The target was SH3 domain-binding glutamic acid-rich-like protein 3, a small eukaryotic protein. Its binding site was a mostly helical surface, with two adjacent phenylalanines lying between an acidic stretch and a helix of mixed charge. All structures and binding effects described here were model predictions, and experiments might show something different.

Target sequence: MGVIVYVSSVSSSTELKKHQQKITMVLDGKKIPYEVKDIASSEEAKTEMKHLAGVDAHPPQIANDNVYCGDFFGFDEAVESEELTQFLKL

Starting nanobody (VHH) sequence: EVQLVESGGGLVQPGGSLTLSCAASGFTFSTKSMAWYRQAPGKKRELVAGIYSDGITSYMDSVKGRFTISRDNAKNSVYLQMNSLRAEDTAVYYCAARDSDEDSERYWGQGTLVTVSS

Co-folded model of the target and the binder:
Amino acid sequence: MGVIVYVSSVSSSTELKKHQQKITMVLDGKKIPYEVKDIASSEEAKTEMKHLAGVDAHPPQIANDNVYCGDFFGFDEAVESEELTQFLKL
Amino acid sequence: EVQLVESGGGLVQPGGSLTLSCAASGFTFSTKSMAWYRQAPGKKRELVAGIYSDGITSYMDSVKGRFTISRDNAKNSVYLQMNSLRAEDTAVYYCAARDSDEDSERYWGQGTLVTVSS
Repeated sequence: MGVIVYVSSVSSSTELKKHQQKITMVLDGKKIPYEVKDIASSEEAKTEMKHLAGVDAHPPQIANDNVYCGDFFGFDEAVESEELTQFLKL
Repeated sequence: EVQLVESGGGLVQPGGSLTLSCAASGFTFSTKSMAWYRQAPGKKRELVAGIYSDGITSYMDSVKGRFTISRDNAKNSVYLQMNSLRAEDTAVYYCAARDSDEDSERYWGQGTLVTVSS
């Protein structure tokens, strides 16, 4: 079980695309294993995301297995504060 | 030159309310995420609330239901409505702008002091 990044592949927002890219680029650069779940192509993934992050949640969202970690704002702050391991509950 | 100017801080009693404002200039406001941070004396600056360019909001757990972040893209402004204030909300509050690009720096205002004391 591990880090899951919920994204949307059909985003109309340049900002959303950049946030999703930053999350995956940082995880890749730190060699942290993760799975991407696309809510645009999977209703199960969309339901999972909203169950963890709330009914009003929008991608990107990050979880570790069944435990909600946070959204882009939380991820970005954790990177800057060098607390990413704690944020990801690793 | 990017400028973020906070206002609306002050002294308020516990249970009271304040509205903070942040006027932004020097960048394309409507496409950027905005956030409020706070820093109490001797503590790390912490994220309070964020708002995406499309208006979707995010809050730290301790302020959910009490604080509301909003934006007015026509006025290049972001606001923080703070209700049911507590002594632990006492801090300097900072407006911040963040480009989502990996190399972009975070821009900060000078801060506005909120003091919650009876």

Residues were numbered sequentially along each chain, without an antibody numbering scheme. In the starting complex, binder Ser33, Leu47, Tyr52 and Ser58 surrounded target Phe73, while binder Lys44, Arg98 and Arg106 formed salt bridges with the acidic stretch. Each trial applied script-chosen replacements to the working design, the highest-ranked variant up to that point.

Trial 1 introduced T31R/S33Y in CDR1. Thr31 had only grazed target Glu15, whereas Ser33 had hydrogen-bonded to it and rested against target Phe73. The pair was predicted to be damaging and was dropped. No reliable complex was obtained. Tyrosine may have been too large for the serine's place, although the two effects were not separated.

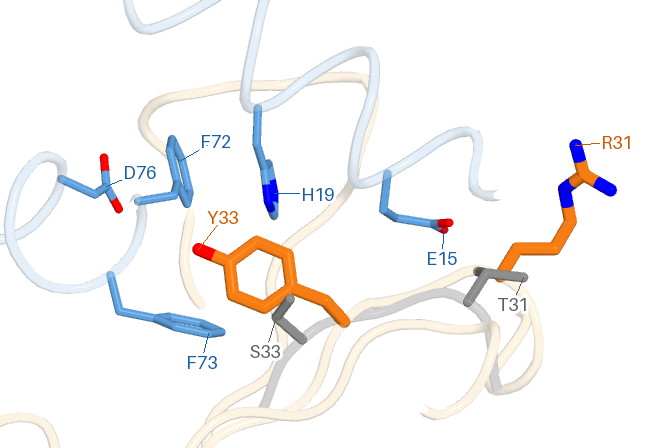
T31R/S33Y near target Glu15, Phe72 and Phe73, with old side chains in gray, new ones in orange and target residues in blue. Dashes in these pictures mark polar contacts in a single prediction; the text goes by what most predictions agree on, which may be fewer bonds.

In trial 2, G50E/S100Y replaced a CDR2 glycine in marginal contact with target Phe73 and a CDR3 serine lying against target Lys18. This was predicted to be severely damaging, and the starting design was retained. The binder could not be placed with confidence, possibly because a carboxylate beside the phenyl ring added both bulk and a poorly solvated charge.

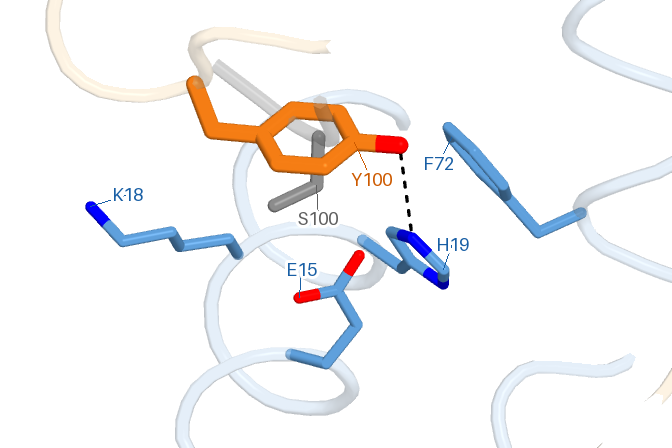
S100Y with target Glu15, Lys18, His19 and Phe72.

Trial 3 made Y52H/D54M in CDR2. Tyr52 had contacted target His19, Phe72 and Phe73, while Asp54 had no persistent partner. Predicted to be advantageous, both replacements entered the working design. His52 lay against target Leu16, His19 and Phe73 and hydrogen-bonded to His19; Met54 also reached Leu16, and framework Tyr37 gained a hydrogen bond to target Glu77. The smaller ring, the added hydrogen bonds or the nonpolar contact with Leu16 could each have helped.

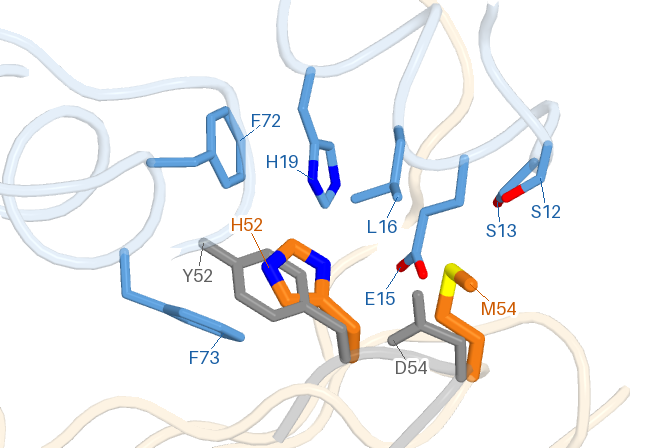
Y52H/D54M with target Leu16, His19, Phe72 and Phe73.

Trial 4 tested S100L, at a serine that now only brushed target Glu15, Lys18 and His19. Leucine was predicted to be advantageous and was carried forward. It settled against target Lys18, His19 and Phe72, suggesting that a larger aliphatic group covered the rings and the lysine's hydrocarbon stem better than serine had.

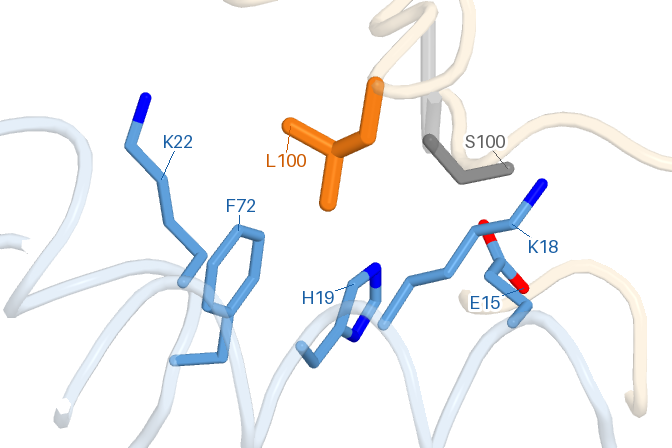
S100L with target Lys18, His19 and Phe72.

In trial 5, T31E/K32P altered two CDR1 residues at the fringe of target Glu15. The combination was predicted to be damaging and was discarded. Glu31 remained peripheral, Pro32 had no stable contact, and binder His52 met Glu15 but lost its hydrogen bond to target His19. Repulsion between the glutamates or a proline-induced change in the loop may have been responsible.

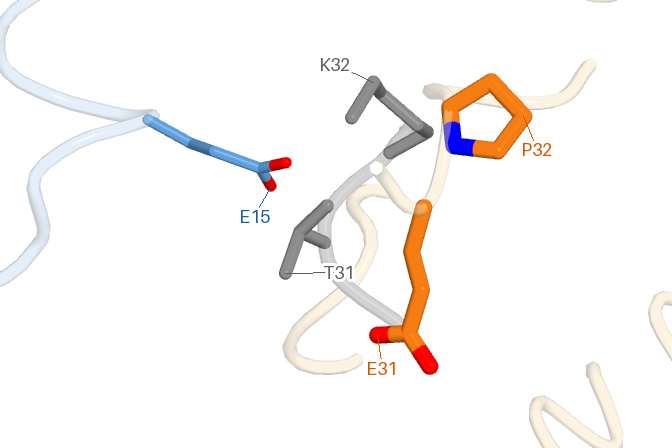
T31E/K32P beside target Glu15.

Trial 6 combined S53V/R98K. Ser53 in CDR2 had made backbone and side-chain hydrogen bonds with target Glu15, and Arg98 in CDR3 had formed a salt bridge with target Asp76, close to target Lys22. A strongly damaging effect was predicted, so neither was kept. No dependable binding mode emerged. Valine lacks serine's hydroxyl and lysine lacks arginine's broad hydrogen-bonding group, and either loss might have mattered.

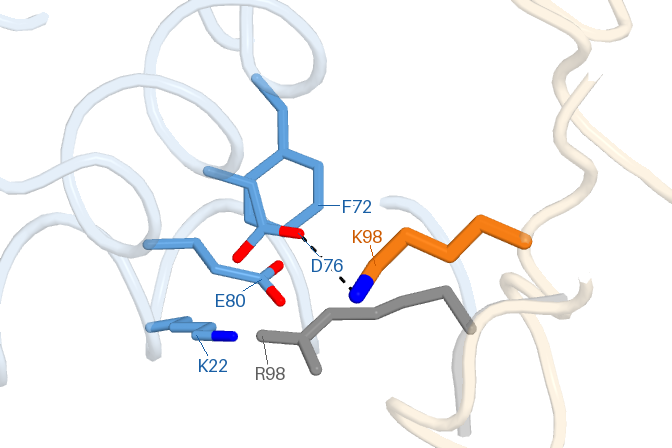
R98K with target Lys22, Phe72, Asp76 and Glu80.

Trial 7, G50L/S53N, changed the glycine bordering target Phe73 and the serine bonded to target Glu15. It was predicted to be highly damaging and was rejected. The orientation of the binder was uncertain. Leucine could have crowded Phe73, and asparagine, although polar, may not have reproduced serine's hydrogen-bond geometry.

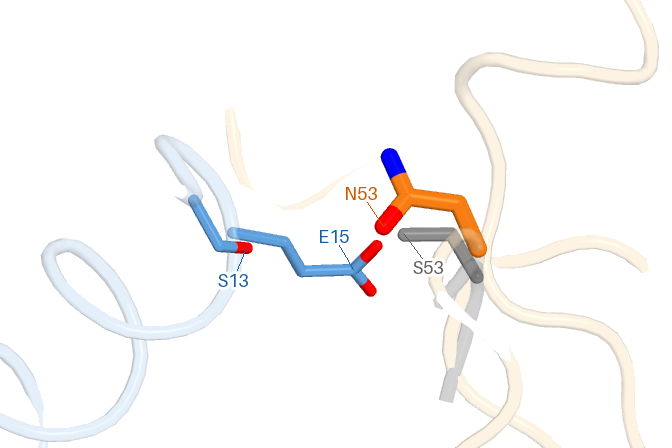
S53N with target Ser13 and Glu15.

In trial 8, H52Y restored tyrosine where histidine had touched target Leu16, His19 and Phe73 and hydrogen-bonded to His19. The reversion was predicted to be damaging, and His52 stayed. Tyr52 reached the same residues and also target Glu15, but lacked the hydrogen bond. This single replacement showed that histidine was preferred with Met54 held constant, perhaps for that bond or for its smaller size.

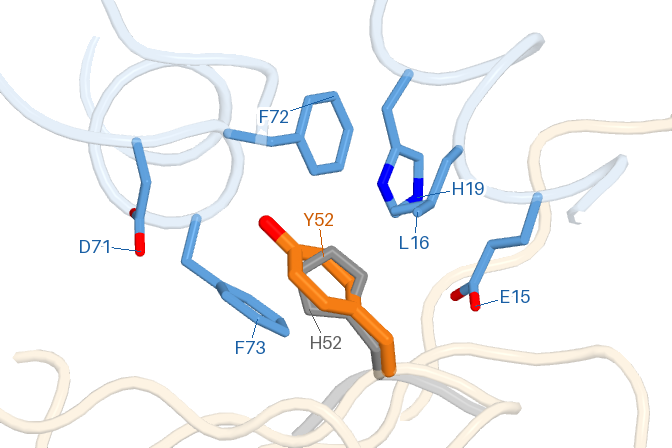
H52Y with target Glu15, Leu16, His19 and Phe73.

Trial 9 paired a replacement of the same histidine with one of a CDR3 aspartate that had no lasting target contact: H52T/D99P. These were predicted to be strongly advantageous and joined the working design. Thr52 touched only target Phe73, and Pro99 made no consistent contact. Binder Leu100 lost its contacts with target Lys18, His19 and Phe72, while binder Glu102 moved against Lys18 and His19, despite approaching the like-charged target Glu15. Compact threonine may have fitted better, and proline may have reshaped CDR3, but the contacts alone did not explain so large a gain.

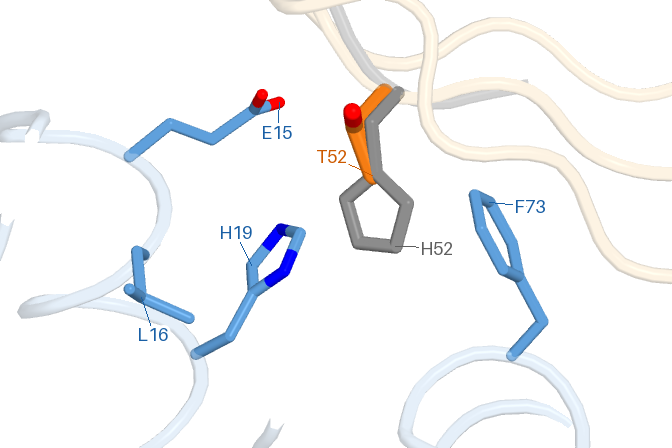
H52T with target Glu15, Leu16, His19 and Phe73.

Trial 10 applied T52Y to the threonine resting on target Phe73. Tyrosine was predicted to be severely damaging and was not adopted. It contacted target Leu16, His19 and Phe73, and binder Arg106 exchanged a salt bridge with target Asp76 for one with Glu80. The wider contact thus brought no net benefit, possibly because the bulky ring shifted the binder.

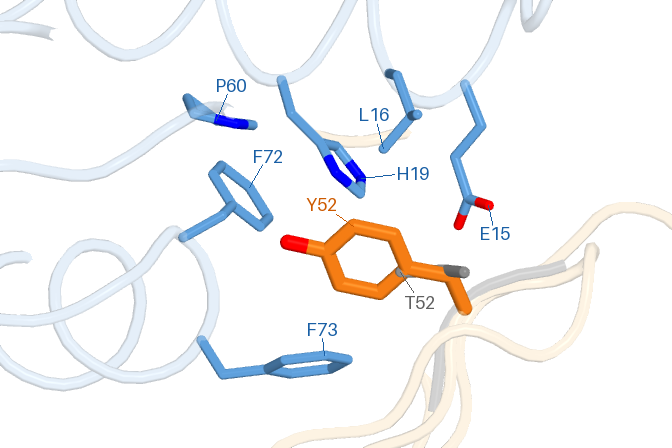
T52Y with target Leu16, His19, Phe72 and Phe73.

In trial 11, K32R replaced a CDR1 lysine that had scarcely reached target Glu15. Although it conserved the charge, it was predicted to be highly damaging, and lysine was kept. No trustworthy complex was modelled, and the slight original contact offered no explanation.

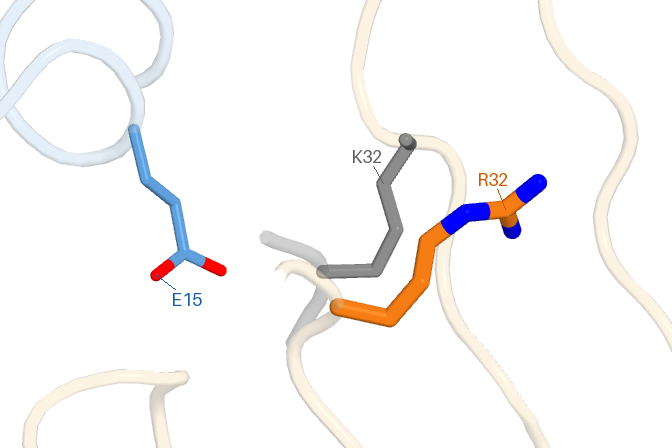
K32R beside target Glu15.

Trial 12 introduced G50Y/I51W at CDR2 positions that had each skimmed target Phe73. The prediction was for a severely damaging effect, leaving the working design unchanged. The variant had no well-defined placement. Two large aromatic groups might have obstructed Phe73 or disturbed the nanobody's own fold.

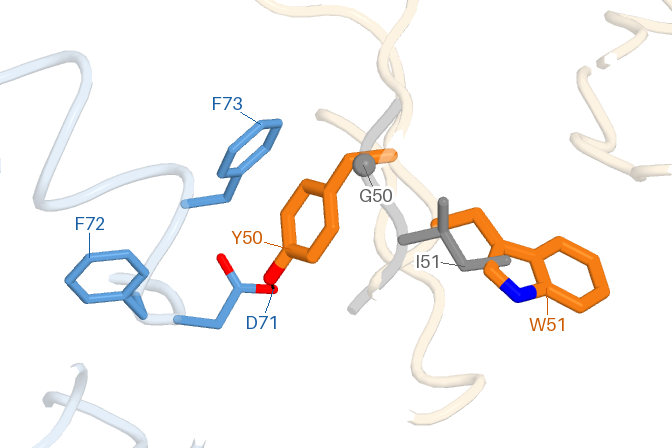
G50Y/I51W with target Asp71, Phe72 and Phe73.

Trial 13 tested I56L/R98Y. Ile56 in CDR2 had leaned on target His58, and Arg98 had bridged target Asp76 and Glu80 while lying near Lys22. The pair was predicted to be damaging and was set aside. Leu56 preserved the His58 contact, and Tyr98 lay against target Phe72, Phe73 and Asp76. Binder Leu100 reached target Glu15, and binder Glu102 left target Lys18 and His19 for Lys22. The aromatic contacts probably did not repay the lost salt bridges, though a cost from Leu56 was not excluded.

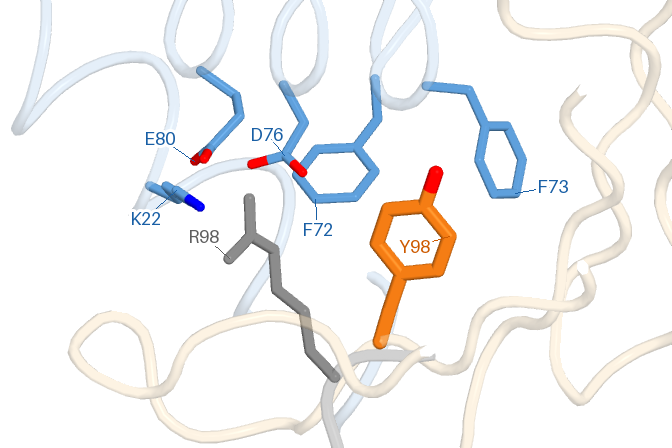
R98Y with target Phe72, Phe73, Asp76 and Glu80.

In trial 14, S58R/D103W replaced a CDR2 serine that had hydrogen-bonded to target Asp71 and contacted Phe73, and a CDR3 aspartate that had grazed target Lys22. The variant was rejected, as the change was predicted to be strongly damaging. Arg58 formed a salt bridge with Asp71 and still touched Phe73, and Trp103 covered target Lys22, Met25 and Val26, but binder Tyr37 no longer rested against target Glu77. These contacts did not readily account for the penalty; accommodating the larger side chains may have strained the interface.

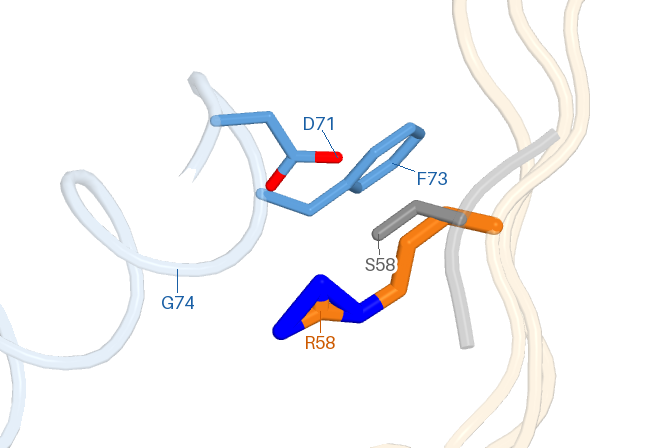
S58R with target Asp71, Phe73 and Gly74.

Trial 15, S33N/S58K, changed two serines flanking target Phe73, hydrogen-bonded to target Glu15 and Asp71, respectively. It was predicted to be highly damaging, and both serines were retained. No reliable geometry was found. As in the other variants at these positions, longer side chains may have fitted poorly where a short hydroxyl group had sufficed.

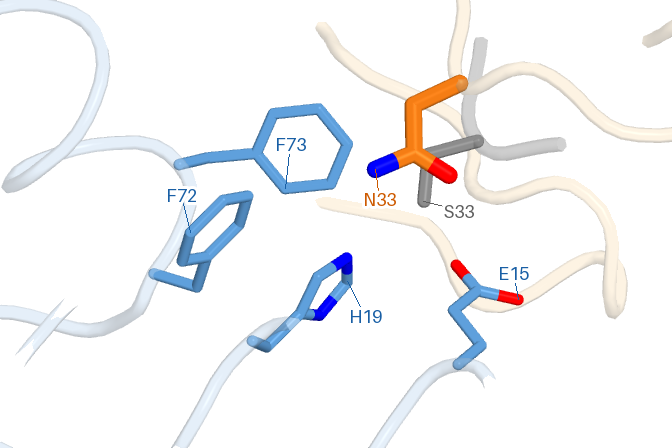
S33N with target Glu15, His19, Phe72 and Phe73.

Trial 16 made T52L, where threonine had contacted only target Phe73. Leucine was predicted to be damaging and was not carried forward. It touched target Glu15, Leu16, His19 and Phe73, and binder Met54 regained contact with Leu16. Together with the tyrosine result, this suggested that small size, or threonine's particular shape and hydroxyl, mattered more than reach.

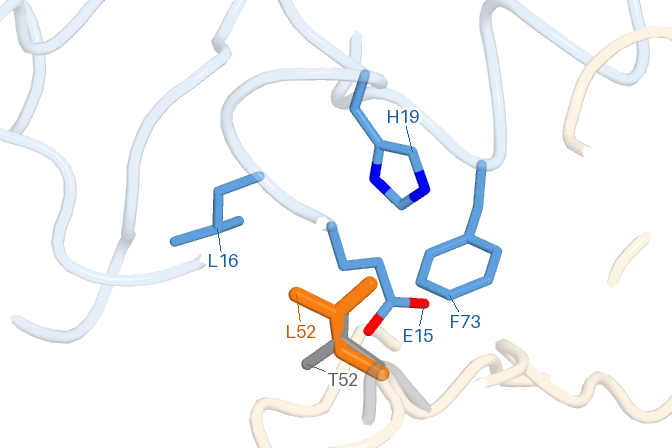
T52L with target Glu15, Leu16, His19 and Phe73.

In trial 17, G50V alone replaced the glycine at the edge of target Phe73. Valine was predicted to be severely damaging, so glycine remained. Val50 pressed against Phe73, while binder Leu47 and Ser58 both lost contact with that ring. The side chain apparently occupied space needed by Phe73, an interpretation consistent with the paired trials containing glutamate, leucine or tyrosine here.

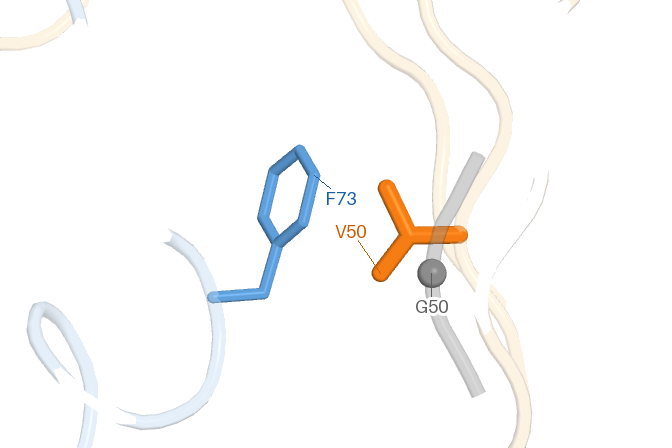
G50V beside target Phe73.

The highest-ranked design overall came from trial 9 and carried Y52T/D54M/D99P/S100L. Relative to the start, this set was predicted to be strongly advantageous, and its interface was modelled with confidence.

Final sequence: EVQLVESGGGLVQPGGSLTLSCAASGFTFSTKSMAWYRQAPGKKRELVAGITSMGITSYMDSVKGRFTISRDNAKNSVYLQMNSLRAEDTAVYYCAARPLDEDSERYWGQGTLVTVSS

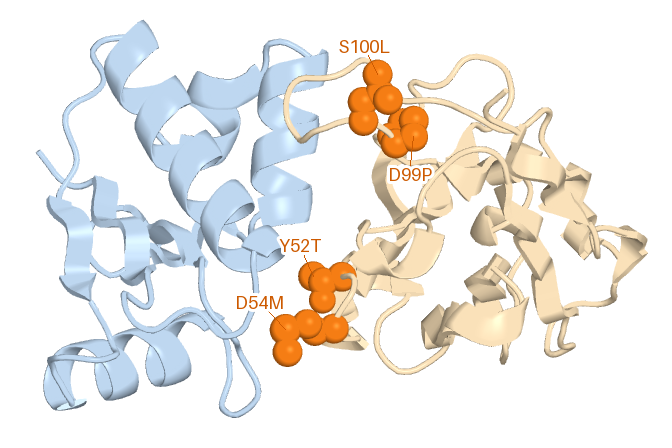
The final complex, with the target in pale blue, the binder in pale orange and side chains differing from the start as orange spheres.

Overall, the predictions favored a binder that left room for target Phe73, with glycine at position 50 and with Ser33, Leu47, Thr52 and Ser58 around the ring. At position 52, compact threonine outranked leucine and tyrosine in direct comparisons. Short hydroxyl side chains supplied the neighboring hydrogen bonds, from binder Ser33 and Ser53 to target Glu15 and from Ser58 to target Asp71, although these serines were varied only in paired replacements. The target's acidic stretch was matched by basic or hydrogen-bonding binder residues: Arg98 for Asp76 and Glu80, Arg106 for Asp76 and Glu77, Tyr37 for Glu77, and Lys44 for Glu83.

At the periphery, the favored design placed binder Met54 against target Ser13 and Ile56 against target His58, while a CDR3 containing Pro99 and Leu100 presented Glu102 to target Lys18, His19 and Lys22. The predictions argued against adding a side chain at binder position 50, enlarging residue 52 or the hydrogen-bonding serines, and altering Lys32 or Arg98. They generally favored a close fit of small side chains around target Phe73 over the additional contacts that larger ones could make.